# Substitutions in an antibody Fv directed at a Ner winged helix-turn-helix protein

The target was the Ner winged helix-turn-helix DNA-binding domain-containing protein from Deltaproteobacteria bacterium RIFOXYD12_FULL_56_24.

Target sequence: MDNQKPPQKPAERRAWIKYRLELAGYNFAKLSREHGLYRTAAKIALDKPYPRMERAIAEKIGVPPEVIWPERYQPVKQNSKRRRHKQ

Starting Fv, numbered sequentially along each chain: VH: QVQLQESGPGLVAPSQSLSITCTVSGFSLTSYDVNWVRQPPGKGLEWLGMIESDGDTYYNSALKSRLSISKDNSKSQVFLKMNSLHTDDTARYYCARAYKDGLDYWGQGTTLTVSS VL: DIVLTQSPASLSASVGETVTITCRASGNIRKFLAWYQQKQGKSPQLLVYSASNLADGVPSRFSGSGSGTQYSLKINSLQPEDFGSYYCQHSWDDPSTFGGGTKLEIK

This is the structural model for those sequences.
């Protein structure tokens, strides 16, 4: 049962990403090394925002990064845009 | 203090299976990857495979059909299993902790002799 | 698999000399290369990672360099404790592989 929409629970999403990379002939280590990085670099994107590796993963899977991690690409709230600089 | 120590059977007959345990201390297996490397007597080093902190495994492609690496994070143990042993598998077997693209701490190794 | 060819296979040098050991890869390994020293009867010890980064506690007389397919380990001012075998290892592609080793004997 393969779905083009990624699961949103962290463990399920991680497994889905791994599966989709394998279909493209990749694993996290190979993707990281293709970008000149240590073998675990792509996995950082699984745990926290990492736009470079998010884009790399998304490109191989064929799904935009905002579809894989919608919580990371939501519009910035208005108060964040007007954040006052403290003196 | 970081330490790794291998424990294995020493002597095994051909066609049997090998199980070696790597017991670690001074670091968590959830934070570091562990590699397995062997060295036949008088010869060089051969990479066997690795297990990453999250449990993903990678294997030497020539040996992949015979190897299995697993771990128990709570016991601080990593396991190497190898089936269908040949006399060519006689070697000293090491586990080693990965740091970046280098293996910064090694166990003392354990010798496996495969002999009939 | 990427093959690492070390040269020389063995060499002898005097205390105080400078020696260079080379490691040639059969394909580009993007500086994902480590160097190890192994003294007789002992486990290997990491000297260099990422082609040129010295591991903690390694004397500054050791240095690594290179890129692409050509890499070197240089030992300045050899000391008696430097004798032993030296191995390079790449971790660019799977499987990781080691070079055949270089045995360094001190005269």
């Amino acid at each position: 049962m393969d779905n083009q929409k990624p699961p949103q629970k962290p463990a399920e999403r991680r497994a889905w990403i791994k599966y989709r990379l394998e279909l493209a002939g990749y694993n996290f280590a190979k993707l990281s090394r293709e970008h000149g990085l240590y073998r675990t670099a792509a996995k950082i994107a699984l745990d926290k925002p990492y736009p470079r590796m998010e884009r790399a993963i998304a490109e191989k899977i064929g799904v935009p990064p905002e579809v894989i991690w919608p919580e990371r690409y939501q519009p910035v709230k208005q108060n964040s845009k007007r954040r006052r600089h403290k003196q | 203090q970081v330490q790794l120590q291998e424990s294995g059977p020493g002597l095994v007959a051909p066609s049997q299976s090998l199980s070696i345990t790597c017991t670690v201390s001074g670091f968590s297996l959830t934070s570091y990857d562990v590699n397995w490397v062997r060295q036949p007597p008088g010869k060089g080093l051969e990479w066997l495979g690795m297990i990453e902190s999250d449990g993903d495994t990678y294997y030497n492609s020539a040996l992949k059909s015979r190897l299995s690496i697993s771990k128990d994070n709570s016991k601080s143990q990593v396991f190497l299993k190898m089936n269908s042993l040949h006399t060519d598998d006689t070697a000293r077997y090491y586990c080693a902790r990965a740091y970046k693209d280098g293996l910064d701490y090694w166990g003392q190794g354990t010798t496996l002799t495969v002999s009939s | 698999d990427i093959v690492l060819t070390q040269s020389p296979a063995s060499l002898s040098a005097s205390v105080g000399e400078t020696v260079t050991i080379t490691c040639r890869a059969s394909g580009n390994i993007r500086k994902f290369l480590a160097w190890y020293q192994q003294k007789q009867g002992k486990s290997p010890q990491l000297l260099v990672y990422s082609a040129s980064n010295l591991a903690d506690g390694v004397p500054s007389r050791f240095s690594g360099s290179g890129s692409g397919t050509q890499y070197s380990l240089k030992i300045n001012s050899l000391q008696p404790e430097d004798f032993g075998s030296y191995y390079c290892q790449h971790s660019w592609d799977d499987p990781s592989t080691f070079g055949g080793g270089t045995k360094l004997e001190i005269k």

All structures and binding outcomes described here were computed rather than measured.

## Mutant 1

The starting Fv, as the first template, received heavy D56→S, light F32→I and light W92→R. D56 had formed salt bridges with target K18 and K43, F32 had contacted target L37 and Y38, and W92 had lain against target R33. Predicted affinity fell. No reliable pose emerged, possibly because an acid was lost and an arginine added beside a basic surface.

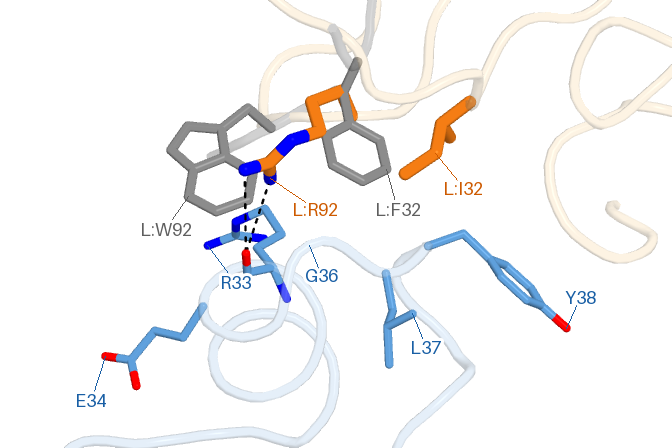
Light W92→R and F32→I near target R33, L37 and Y38, with old side chains gray, new ones orange and target residues blue. Dashes in these pictures mark polar contacts in a single prediction; the discussion ignores those that don't recur across predictions.

## Mutant 2

Heavy D54→P replaced an acid paired with target R14 and K43, and heavy Y58→R a ring resting on target N27 and A29. The mutant was predicted to bind less strongly than the template. Its placement was uncertain, but proline may have distorted the loop while arginine added repulsion.

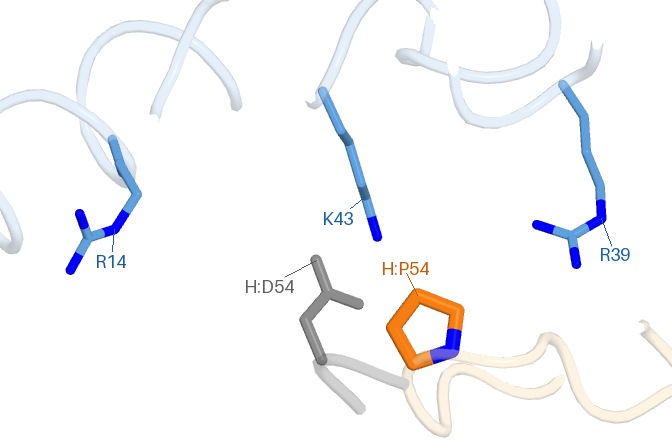
Heavy D54→P with target R14, R39 and K43.

## Mutant 3

Heavy E52→G removed the carboxylate bridging target R39 and K43, while heavy Y58→K changed the neighbour of target N27 and A29. In a word, the prediction was worse. No dependable contacts emerged. Both substitutions made CDR-H2 less negative, probably weakening its attraction to the target.

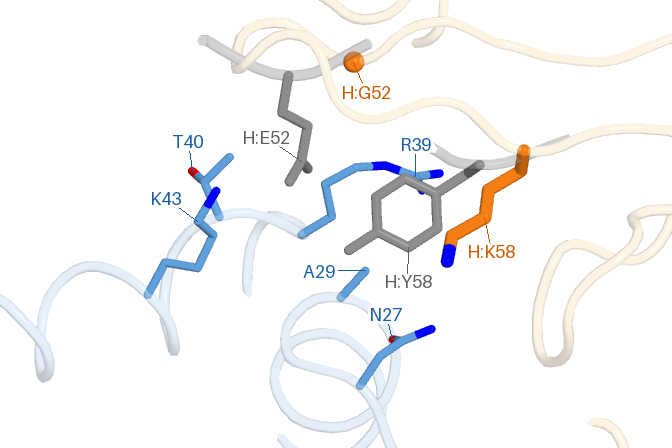
Heavy E52→G and Y58→K with target N27, A29, R39 and K43.

## Mutant 4

Heavy M50→Y, heavy Y58→L and light D93→Y were combined. M50 had packed against target R39, Y58 had touched target N27 and A29, and D93 had paired with target R33. Computed affinity decreased. The complex could not be modelled confidently, leaving crowding near R39 as only one possibility.

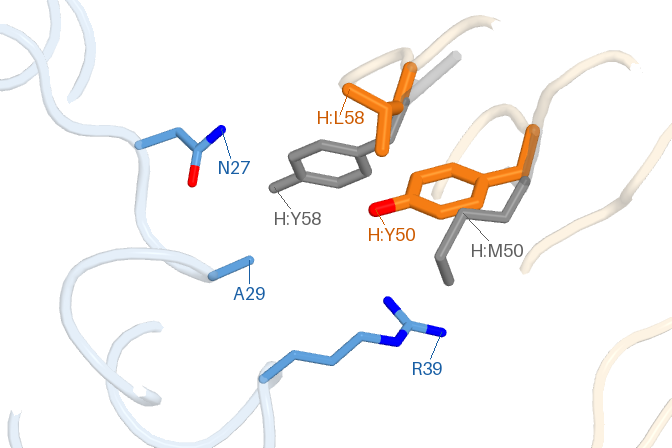
Heavy Y58→L and M50→Y with target N27, A29 and R39.

## Mutant 5

Heavy D54→E and D56→E lengthened the acids engaging target R14, K18 and K43, and light D94→G removed a salt-bridge partner of target R39. Predicted binding was weaker than the template's. The pose was unresolved. Since the heavy substitutions preserved charge, side-chain length or the loss of D94 may have been responsible.

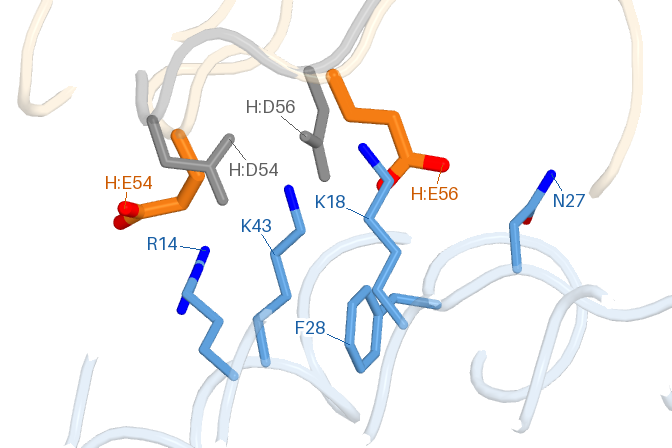
Heavy D54→E and D56→E, overlaid on the template's pose, with target R14, K18 and K43.

## Mutant 6

Heavy Y58→D, heavy K100→D and light D93→V came next. Y58 had contacted target N27 and A29, the K100 backbone had hydrogen-bonded to target Y38, and D93 had paired with target R33. The computed verdict was worse. No trustworthy pose was found, and extra negative charge alone seemed insufficient.

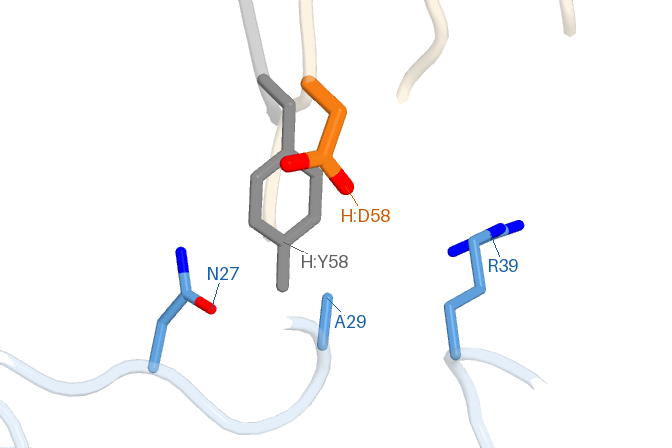
Heavy Y58→D with target N27, A29 and R39.

## Mutant 7

Heavy Y99→H altered a residue without stable target contacts. Light W92→G and D93→S both faced target R33, which W92 had held by packing and a backbone hydrogen bond, and D93 by a salt bridge. Predicted affinity rose sharply, and this mutant became the template.

Light G92 and S93 only grazed R33, heavy H99 made no lasting contact, and heavy K100 gained packing against target Y38. Smaller side chains may have let the Fv settle differently, although the contacts did not clearly explain so large a gain.

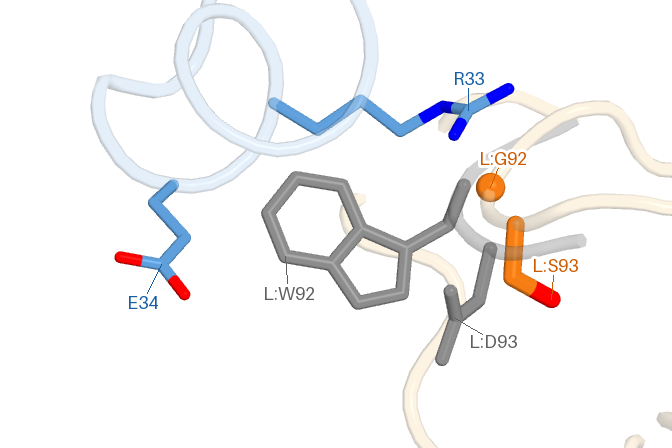
Light W92→G and D93→S with target R33 and E34.

## Mutant 8

The heavy chain received E52→Q, Y58→R and D101→T. E52 had bridged target R39 and K43, Y58 now rested on R39, and D101 had brushed target Y38. The mutant was predicted to bind far less strongly than the template. No reliable pose remained, plausibly because R39 lost a countercharge and faced another arginine.

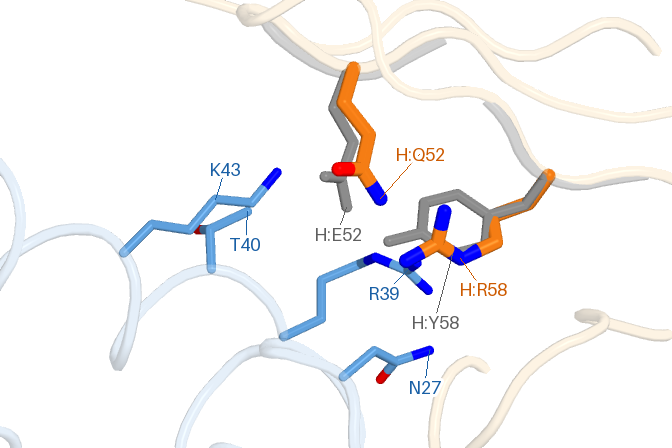
Heavy E52→Q and Y58→R, overlaid on the template's pose, with target R39, T40 and K43.

## Mutant 9

Heavy K100→R accompanied light S91→G and G92→A. K100 had packed against target Y38 and hydrogen-bonded to it, while the S91 backbone had bonded to target R33, which G92 scarcely reached. The prediction was, in short, worse. Heavy R100 kept the backbone bond but lost the packing, perhaps the source of the cost, while light G91 and A92 both bonded to R33 through their backbones.

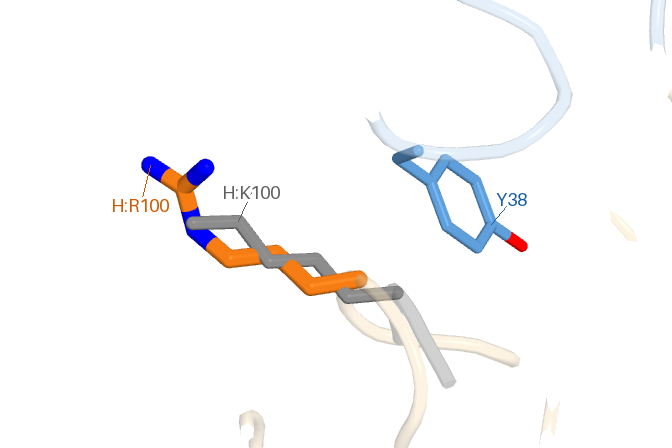
Heavy K100→R with target Y38.

## Mutant 10

Heavy D56→N neutralised the partner of target K18 and K43, heavy Y58→F trimmed the ring on target R39, and light S91→Y enlarged a residue backbone-bonded to target R33. Modelled affinity dropped. F58 and Y91 preserved those contacts, but N56 disengaged, and heavy D54 lost its salt bridge to target R14 and its packing on K43. The charge at heavy 56 therefore appeared to steady its neighbour too.

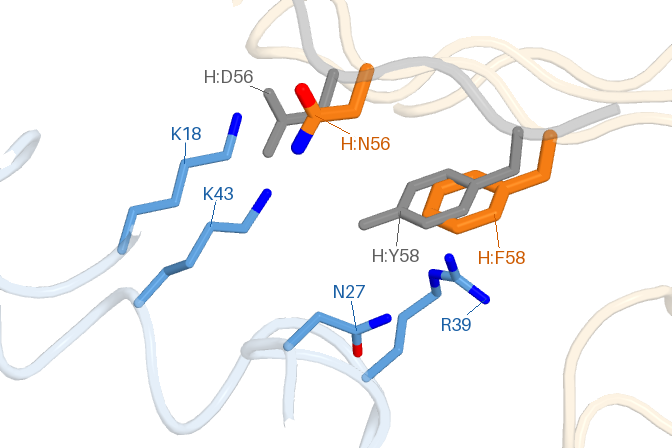
Heavy Y58→F and D56→N with target K18, R39 and K43.

## Mutant 11

Heavy K100→V was combined with light S91→L and P95→E. K100 had engaged target Y38, the S91 backbone had bonded to target R33, and P95 had made no persistent contact. Predicted binding was stronger, and the mutant became the template.

Heavy V100 only skimmed Y38, light L91 kept the backbone bond, and light E95 stayed unengaged. Light D94 lost its salt bridges to target R33 and R39, but heavy D101 paired with R33, the light G92 backbone bonded to R39, and light S93 met target A29. This exchange of partners may have produced the gain.

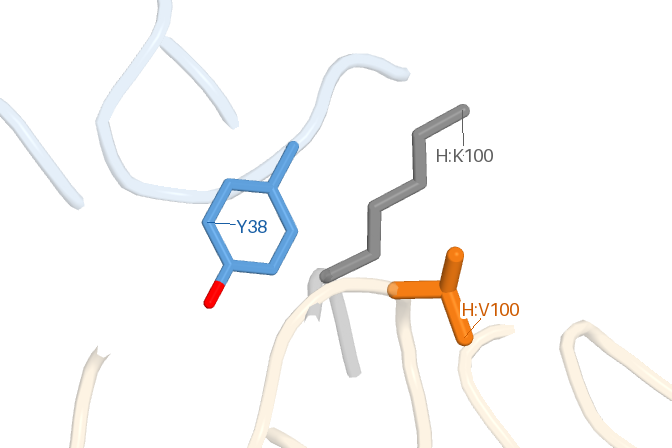
Heavy K100→V with target Y38.

## Mutant 12

Heavy Y32→S changed a residue with no consistent target contact, and heavy Y58→F removed the hydroxyl from the ring against target R39. The computed verdict was better, and both substitutions entered the template. F58 still lay on R39 and S32 gained no partner, so the contacts left the improvement unexplained.

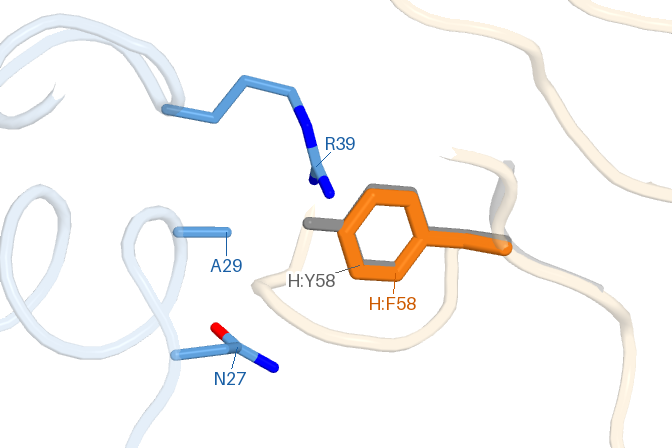
Heavy Y58→F with target N27, A29 and R39.

## Mutant 13

Heavy D101→R reversed the charge of a residue paired with target R33 and touching target Y38. Light F32→V shrank the side chain covering target R33 and G36. Predicted affinity fell steeply. No convincing pose was obtained, consistent with R33 losing both its countercharge and its aromatic neighbour.

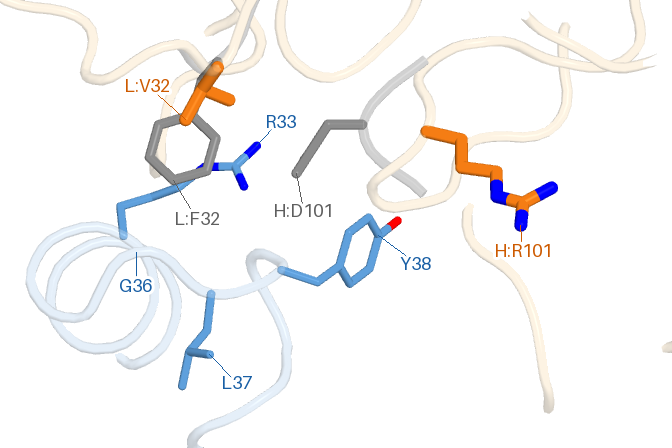
Heavy D101→R and light F32→V, overlaid on the template's pose, with target R33, G36 and Y38.

## Mutant 14

Heavy D56→T, heavy F58→Y and light G92→Q were introduced. D56 had bridged target K18 and K43, while the F58 ring and G92 backbone had held target R39. The mutant was expected to bind far less strongly than the template.

Heavy T56 hardly reached K43, heavy Y58 shifted to target N27 and A29, and light Q92 contacted target R33, L37 and Y38. Heavy D33 gained a salt bridge to R39, but heavy D101 lost its own to target R33. The new contacts apparently could not compensate for the broken charge pairs.

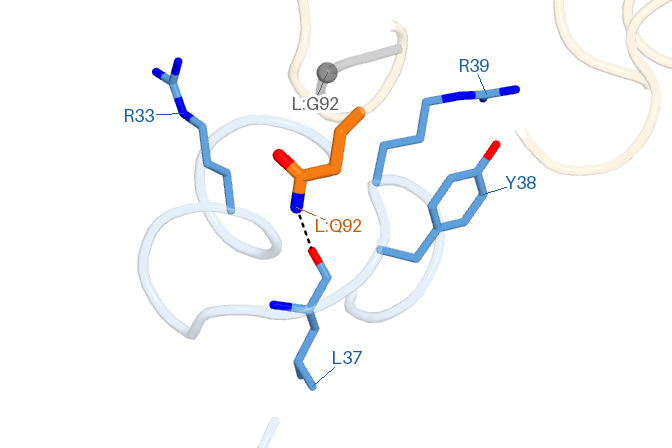
Light G92→Q, with the template overlaid on the mutant's pose, near target R33, L37, Y38 and R39.

## Mutant 15

Heavy E52→D shortened the acid reaching target R39, T40 and K43, heavy D101→H replaced the partner of target R33 and Y38, and light G92→R enlarged a residue backbone-bonded to R39. The prediction was, simply, far worse. The Fv could not be placed reliably. Shorter reach, lost charge and repulsion could each have contributed.

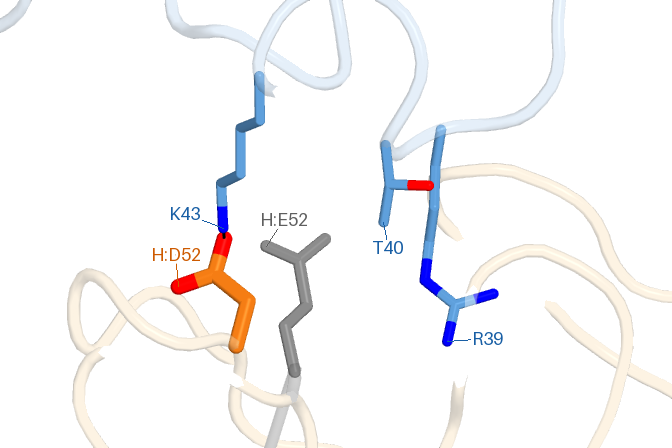
Heavy E52→D with target R39, T40 and K43.

## The final design and what the predictions favored

Mutant 12 was the best design, predicted to bind far better than the starting Fv. It carried heavy Y32→S, Y58→F, Y99→H and K100→V, with light S91→L, W92→G, D93→S and P95→E.

Final sequence: VH: QVQLQESGPGLVAPSQSLSITCTVSGFSLTSSDVNWVRQPPGKGLEWLGMIESDGDTFYNSALKSRLSISKDNSKSQVFLKMNSLHTDDTARYYCARAHVDGLDYWGQGTTLTVSS VL: DIVLTQSPASLSASVGETVTITCRASGNIRKFLAWYQQKQGKSPQLLVYSASNLADGVPSRFSGSGSGTQYSLKINSLQPEDFGSYYCQHLGSDESTFGGGTKLEIK

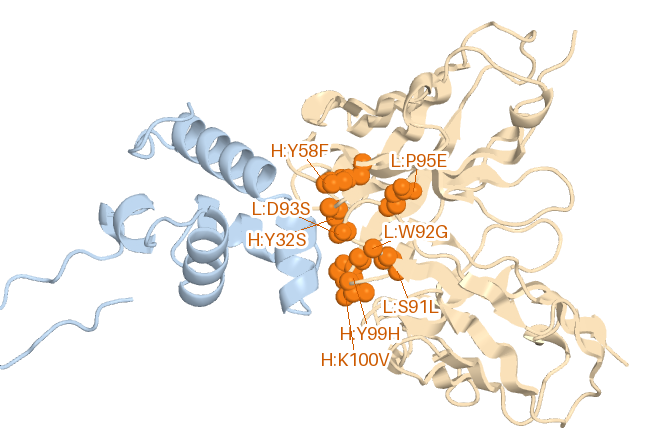
The final complex, with the target pale blue, the Fv pale orange and side chains differing from the start as orange spheres.

No substitution was tested alone, so preferences at single positions remained inferences. The predictions favored precisely placed acids: heavy E52, D54 and D56 around target K43, extending respectively to target R39, R14 and K18, and heavy D101 opposite target R33. Light D94 paired with target K30, and heavy D33 hydrogen-bonded to target Y38. Hydrophobic side chains flanked the arginines, with heavy M50 and F58 on target R39 and light F32 on target R33. Light 91–93 supplied backbone hydrogen bonds, with small residues favored at 92 and 93.

The predictions disfavored combinations that neutralised or resized the CDR-H2 acids, replaced heavy D101, shrank light F32, enlarged light G92, or placed a positive charge at heavy 58 or light 92.